The target was a phage protein: MITEILKAYDDMAIPAMNVSQLRGETERLSELIGYLIEKAKAYREEKDIKGAEAIEQIVLDDLYFEFESVHGQFEEEFKNWEQKYKRFENVCKYYGVPVPTLKDNNVIQFRKGVK

The starting nanobody, numbered sequentially along its chain: EVQLVESGGGVVQPGGSLRLSCAASGFTSFFVNLYWYRQAAGIERELIAYITRRGETNYVDSVKGRFTISRDNSENTMYLQMNSLRAEDTGLYYCARGLTRPGEPPTDESDIDHWGQGTLVTVSS

Here is the predicted structure of the unmutated complex.
């Protein structure tokens, strides 16, 4: 009983940490992309079209690809976490142990914000 | 370098259909927002539809249910299927591209950095 519950609980630890780290990386990339887009707009307002296009190309060639890569890893880890949580619930239920509230609003809130 | 080229405009009777194309070159269209704008004679250019980099579509009320925007990333091309055409749909149709922060809706014309030349659609009265 205790060994099986503890193992199911511990199996969530690494996925939860990875989800949190990937959330932070996704947010930083999104902020950088937004900053560079605003900088490119400022270059266009000053009629520096070549400068604007250079920044736009960096966003297109590098940053959107990196963002999608990190976001895809987040989606994968979030599914992995959900699977581990479900196993933990099932083990608790089987032994008649109350399931602690482990649904973390922070993980759910990040996914809704990123879309 | 960066180019957007519209095609498929022409003359059609009311109630008819047209399919516009916007061929993109000089960039990978996979991550940009793509737009269709329309300009009737003597009127300011208006947004009629857009498709986001994730494939989400949006339309102004006057074209909902009649127009469908889509894109084919393998051909680097966007489409506008126009059905049940009306005389008020007559105008010059432009495609455009813009960049936004991931998750932001692309509704501001200031987000647009490149425009096509336009293709003329005439719905005969």
């Amino acid at each position: 009983m205790i060994t099986e519950i503890l193992k199911a609980y511990d199996d969530m630890a690494i996925p939860a940490m990875n989800v949190s780290q990937l959330r932070g990386e996704t947010e930083r990339l999104s902020e950088l992309i937004g900053y560079l887009i605003e900088k490119a707009k400022a270059y266009r307002e000053e009629k520096d079209i070549k400068g604007a296009e250079a920044i736009e190309q960096i966003v297109l060639d590098d940053l959107y690809f990196e963002f999608e890569s990190v976001h895809g890893q987040f989606e994968e880890e979030f599914k992995n976490w959900e699977q581990k949580y479900k196993r933990f619930e099932n083990v608790c239920k089987y032994y008649g142990v109350p399931v602690p509230t482990l649904k973390d609003n922070n993980v759910i809130q990040f996914r809704k914000g990123v879309k | 370098e960066v180019q957007l080229v519209e095609s498929g405009g022409g003359v059609v009777q009311p109630g008819g259909s047209l399919r516009l194309s916007c061929a993109a070159s000089g960039f990978t269209s996979f991550f940009v927002n793509l737009y269709w704008y329309r300009q009737a004679a003597g009127i300011e250019r208006e947004l009629i539809a857009y498709i986001t980099r994730r494939g989400e579509t949006n339309y102004v009320d006057s074209v909902k249910g009649r127009f469908t925007i889509s894109r084919d990333n393998s051909e680097n091309t966007m489409y506008l299927q126009m059905n049940s055409l009306r005389a008020e749909d007559t105008g010059l149709y432009y495609c455009a591209r813009g960049l936004t922060r991931p998750g932001e809706p692309p509704t501001d014309e200031s987000d647009i950095d490149h425009w096509g030349q336009g293709t003329l659609v005439t719905v005969s009265s």

All structures and binding effects were computed rather than measured, and may be mistaken.

## Trial 1: L99Y

The mutation L99Y, in the binder's CDR3, gave a predicted loss against the starting design. Leu99 had rested against Ile37, Glu56, Leu60 and Tyr64, a largely hydrophobic patch on the target's helices. The tyrosine variant could not be placed reliably, so its contacts offered no explanation.

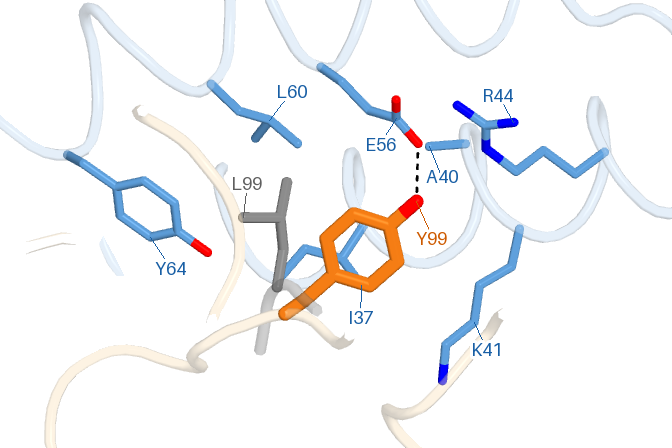
L99Y, with the old side chain in gray, the new in orange, and target residues including Ile37, Glu56, Leu60 and Tyr64 in blue. These views use one predicted model apiece and draw its polar contacts as dashes; some don't hold up in repeat predictions, and the text doesn't count them.

## Trial 2: R101F and D113N

Pairing R101F with D113N in CDR3 brought a large predicted loss. Arg101 had hydrogen-bonded to target Ser30 and lain along Glu31 and Gly34, while the binder's Asp113 had sat against target Arg44 and the like-charged Glu56. No dependable binding mode emerged. Losing arginine's polar contact may have outweighed any relief of repulsion, but the two effects could not be separated.

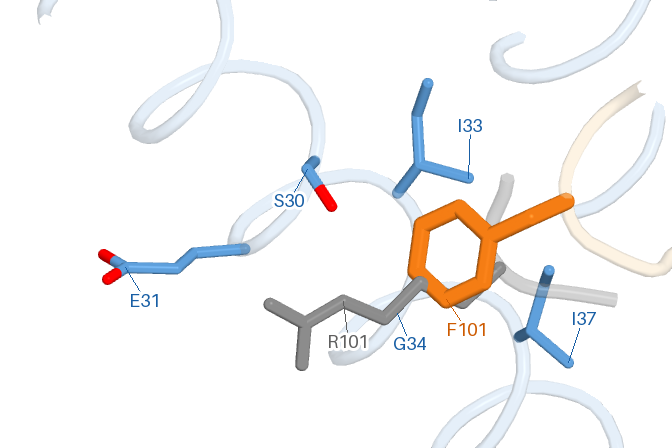
R101F beside target Ser30, Glu31 and Gly34.

## Trial 3: L99K

L99K produced a large predicted loss and left the nanobody's position uncertain. Although lysine could in principle pair with target Glu56, its charge probably suited the nonpolar surfaces of Ile37 and Leu60 much less well than leucine had.

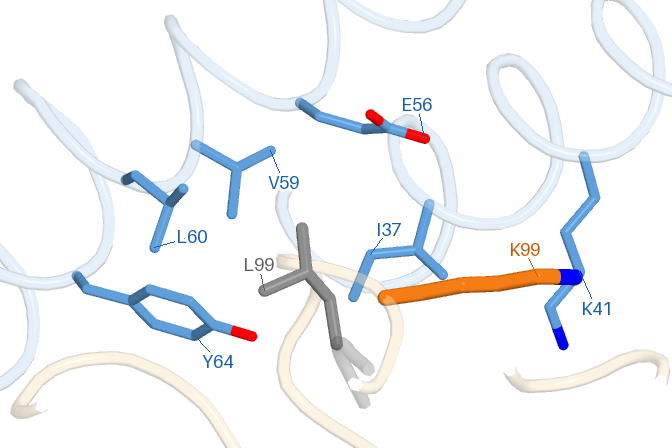
L99K, laid onto the earlier pose, among target Ile37, Glu56, Leu60 and Tyr64.

## Trial 4: P102M

A predicted loss followed P102M in CDR3. Pro102 had nestled against target Ile33, Tyr64 and Phe67, whereas the variant had no well-defined placement. Methionine is also hydrophobic, so the missing feature may have been proline's compact ring or its restraint on the backbone.

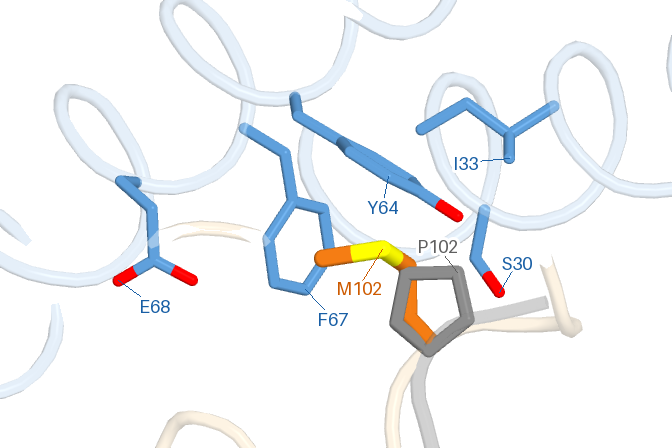
P102M near target Ile33, Tyr64 and Phe67.

## Trial 5: R53Y and L99Y

Combining R53Y in CDR2 with L99Y gave a predicted gain over the starting design, and this variant became the running best. Arg53 had formed a salt bridge with target Glu68; Tyr53 instead hydrogen-bonded to that glutamate and packed against both it and Tyr64. The binder's Tyr99 kept leucine's packing partners and added a hydrogen bond to target Asp61.

CDR1 contacts shifted too: Phe27 met target Gln57, Ser29 and Phe31 engaged target Asp61, and Val32 left target Leu60. Since L99Y alone had been a predicted loss, R53Y made the difference in this background, perhaps by supplying aromatic packing and a polar contact together.

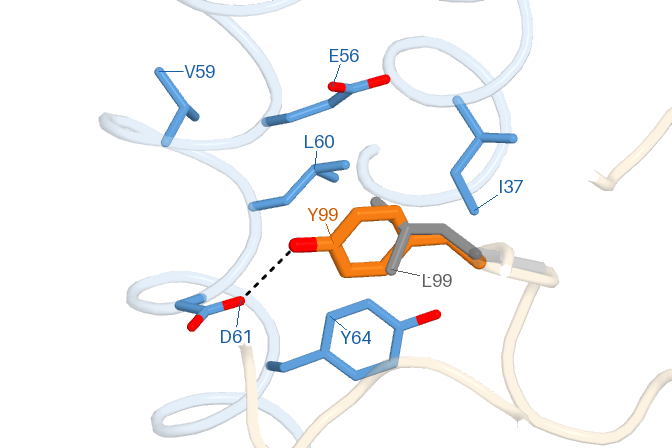
L99Y among target Ile37, Glu56, Leu60, Asp61 and Tyr64.

## Trial 6: P102V

Against the new running best, P102V was a large predicted loss. Proline's packing with target Ile33, Tyr64 and Phe67 gave way to an uncertain complex. Valine is nonpolar and similar in size, which suggested that the ring's geometry mattered beyond its bulk.

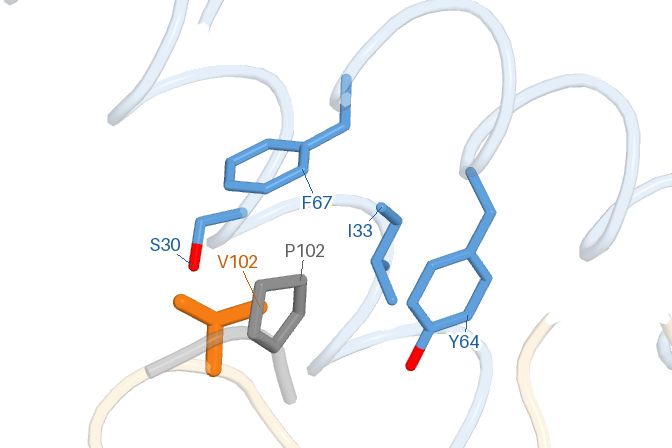
P102V, superimposed on the earlier pose, with target Ile33, Tyr64 and Phe67.

## Trial 7: P102G and S110Y

The CDR3 mutations P102G and S110Y together led to a large predicted loss, with no trustworthy model of the complex. Glycine removed the ring that had met target Ile33, Tyr64 and Phe67, and probably loosened the loop. Tyrosine added bulk where Ser110 had only grazed target Lys41. Either could have contributed.

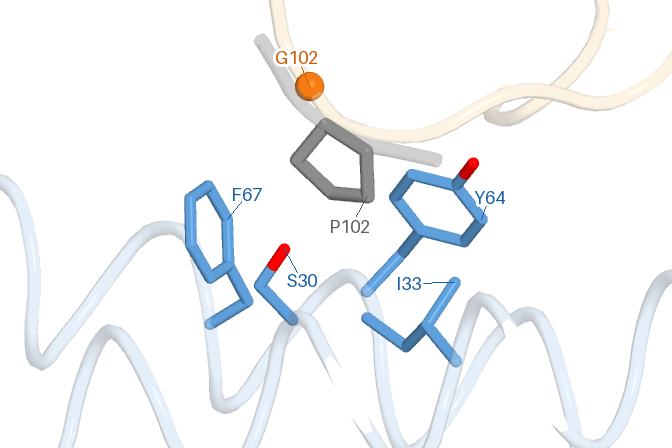
P102G, laid onto the earlier pose, facing target Ile33, Tyr64 and Phe67.

## Trial 8: R101E

Reversing a charge with R101E caused a large predicted loss. Arginine had contacted target Ser30, Glu31 and Gly34, but the variant's contacts could not be assigned. Glutamate cannot donate a hydrogen bond as arginine does, and it may have been repelled by target Glu31.

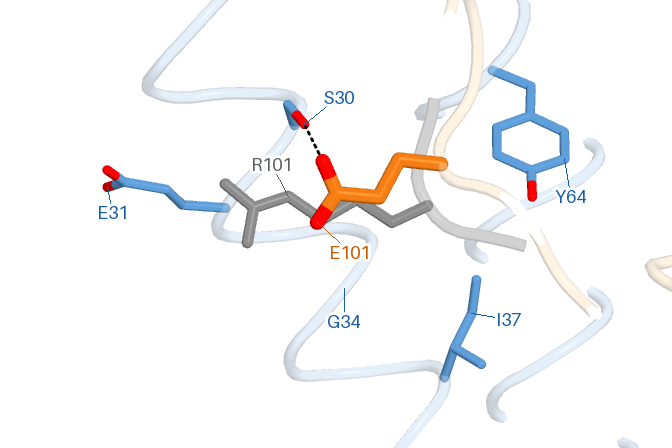
R101E alongside target Ser30, Glu31 and Gly34.

## Trial 9: S29P and S110D

With S29P in CDR1 and S110D in CDR3, the result was a large predicted loss. Proline removed the hydroxyl and backbone NH of Ser29, which had hydrogen-bonded to target Asp61. Asp110 might have attracted target Lys41, which serine had merely brushed, but no reliable structure supported this. The responsibility of each mutation remained open.

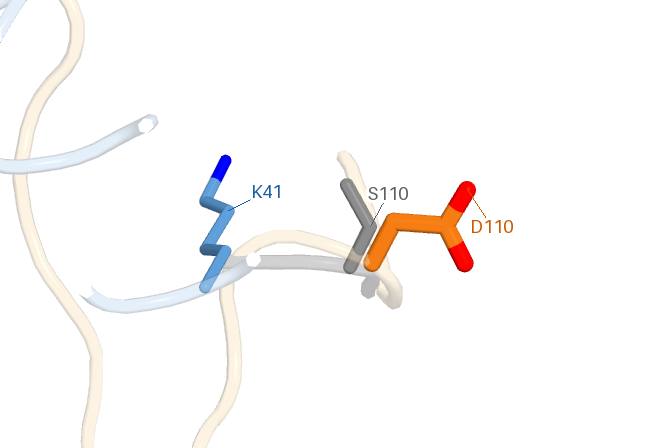
S110D, overlaid on the earlier pose, next to target Lys41.

## Trial 10: F31W

F31W in CDR1 yielded a predicted gain and was carried forward. Phe31 had packed against target Asp61, Tyr64 and Phe65. Trp31 kept those partners, reached target Glu68 and hydrogen-bonded to Asp61, while the binder's Ser29 and Tyr99 lost their bonds to that aspartate. The broader indole ring, with its NH donor, plausibly suited this mixed aromatic and acidic surface.

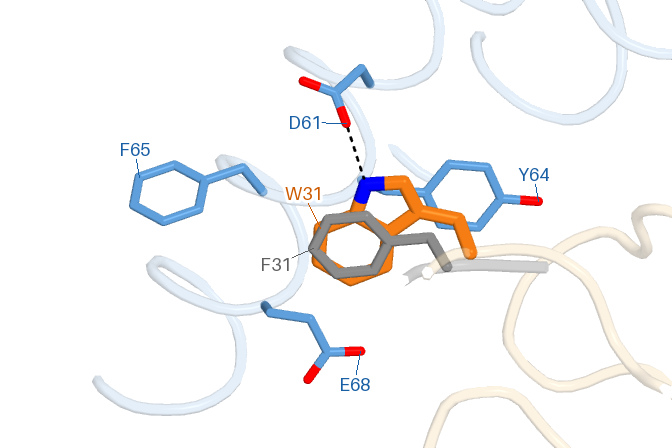
F31W against target Asp61, Tyr64, Phe65 and Glu68.

## Trial 11: R101I and H114E

The CDR3 pair R101I and H114E came out as a predicted loss. Ile101 still touched target Ser30 and Gly34, but lacked arginine's hydrogen bond and its contact with Glu31. The binder's His114 had only skimmed target Arg44, and Glu114 found no lasting partner. New contacts elsewhere, including a salt bridge from binder Asp113 to target Arg44, apparently did not compensate.

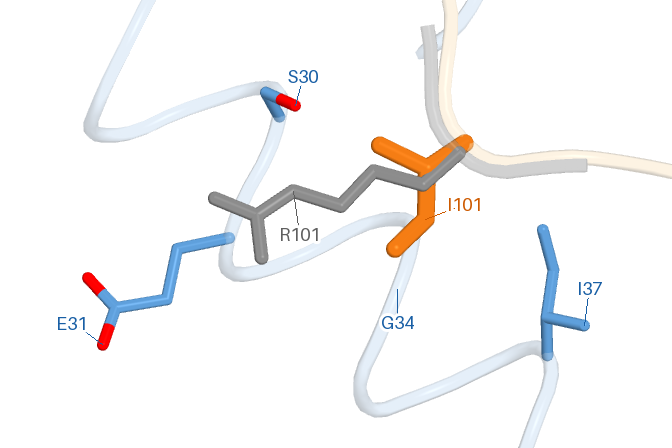
R101I near target Ser30, Glu31, Gly34 and Ile37.

## Trial 12: Y53F and P102Y

Y53F and P102Y jointly gave a large predicted loss, and the nanobody found no convincing position. Phe53 lacked the hydroxyl with which tyrosine could bond to target Glu68. Tyr102 put a much bigger side chain where proline had fitted against target Ile33, Tyr64 and Phe67. Given the earlier results at position 102, this trial could not establish the hydroxyl's value.

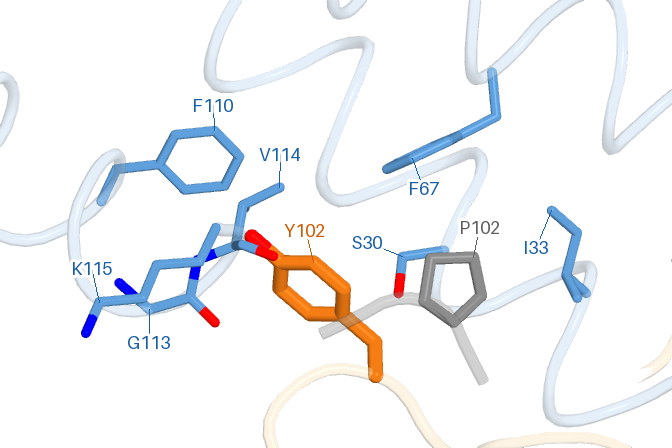
P102Y, laid onto the earlier pose, with target residues including Ser30, Ile33 and Phe67.

## Trial 13: Y53Q and R54S

A large predicted loss accompanied Y53Q and R54S in CDR2. These removed both the ring that had packed against target Tyr64 and Glu68 and the arginine that had salt-bridged to Glu68 and hydrogen-bonded to target His71. The new contacts were uncertain, but two smaller, neutral side chains probably held this stretch of helix less well.

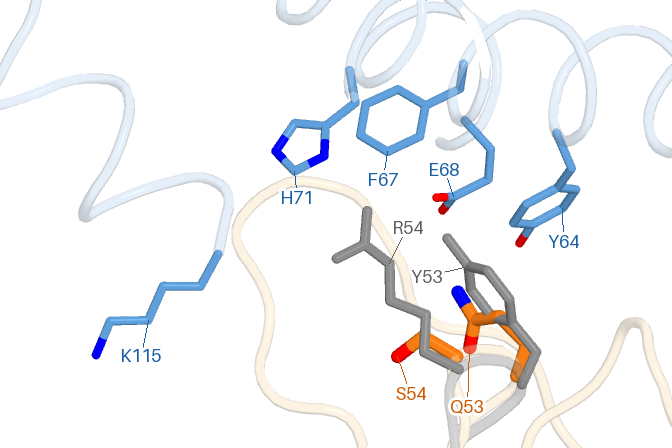
Y53Q and R54S, superimposed on the earlier pose, near target Tyr64, Glu68 and His71.

## Trial 14: D113T

D113T in CDR3 brought a predicted gain and joined the running best. Asp113 had held a negative charge close to target Glu56, whereas neutral Thr113 packed against target Arg44. Relief of repulsion was a likely explanation. Elsewhere, the hydrogen bond to target Asp61 passed from the binder's Trp31 back to Ser29, and Pro102 lost contact with target Tyr64.

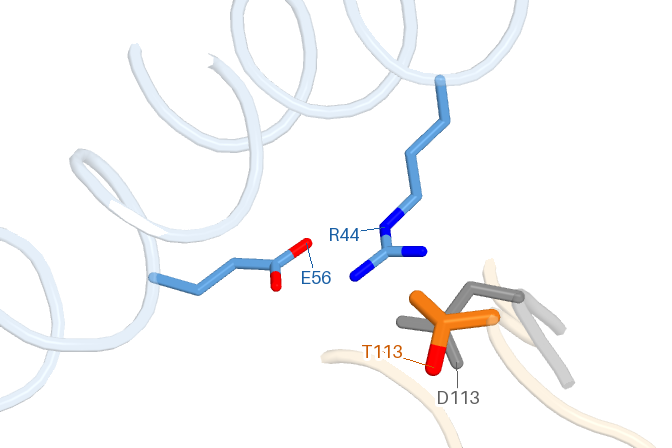
D113T beside target Arg44 and Glu56.

## Trial 15: P102I

P102I resulted in a large predicted loss. Proline had touched target Ile33 and Phe67; isoleucine kept Phe67 but exchanged Ile33 for Ser30 and Tyr64. The binder's Thr113 also parted from target Arg44. Fresh packing seemed a poor substitute for the fit or loop shape that proline provided.

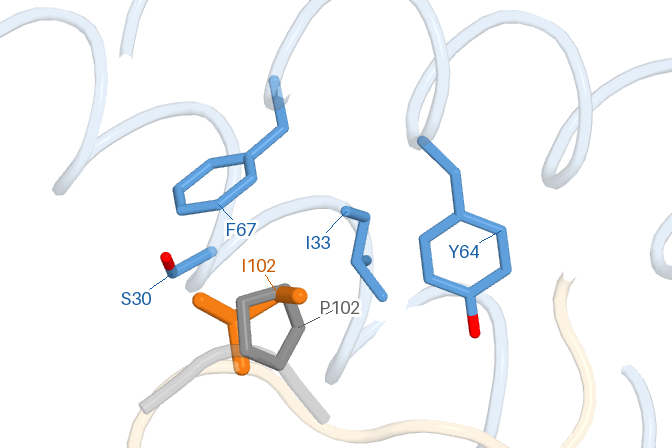
P102I among target Ser30, Ile33, Tyr64 and Phe67.

## Trial 16: Y53R

Restoring arginine with Y53R gave a large predicted loss. Arg53 replaced tyrosine's hydrogen bond and packing at target Glu68 with a salt bridge, and touched target Tyr64. However, the binder's Ser29 and Trp31 lost their contacts with target Asp61, Tyr99 left target Ala40, and Phe27 and Ser29 found new partners. The salt bridge may have come at the cost of a poorer fit across the other loops.

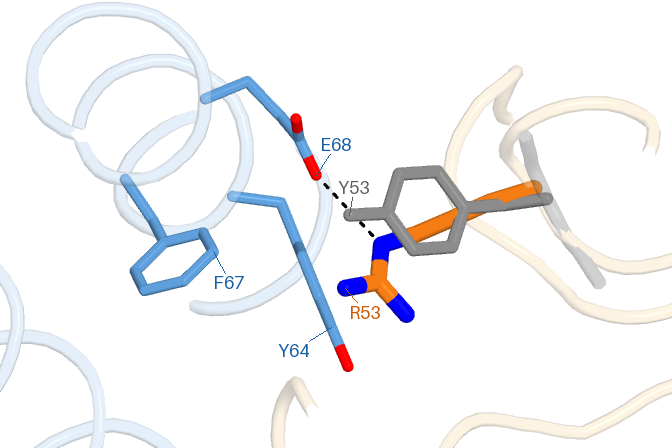
Y53R with target Tyr64, Phe67 and Glu68.

## The overall best and what the target favored

The design from trial 14, carrying F31W, R53Y, L99Y and D113T, was the overall best. It represented a large predicted gain over the start, with moderate confidence in its modelled interface.

Its sequence was: EVQLVESGGGVVQPGGSLRLSCAASGFTSFWVNLYWYRQAAGIERELIAYITYRGETNYVDSVKGRFTISRDNSENTMYLQMNSLRAEDTGLYYCARGYTRPGEPPTDESDITHWGQGTLVTVSS

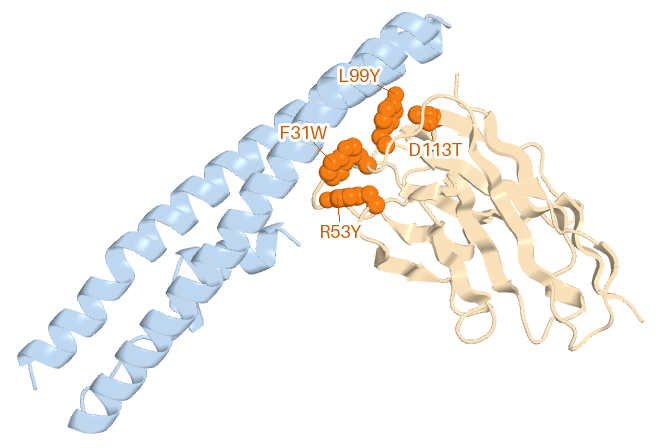
The final complex, with the target pale blue, the binder pale orange and the side chains that differ from the start as orange spheres.

The predictions favored aromatic side chains that also carry a polar group. On the binder, these were Trp31 against target Asp61, Tyr64, Phe65 and Glu68; Tyr53 at target Glu68; and Tyr99 on the target patch around Ile37, Glu56 and Leu60, although Tyr99 was supported only alongside Tyr53. Position 102 called for proline against target Ile33 and Phe67, and position 113 did better with small, neutral threonine than with aspartate. Around this packing, the final model placed salt bridges from the binder's Arg54, Arg101 and Asp111 to target Glu68, Glu38 and Lys41, respectively, and a hydrogen bond from binder Ser29 to target Asp61.

The predictions argued against lysine at binder position 99, acidic side chains at 101 or 113, arginine in place of Tyr53, and every variant tried that gave up Pro102.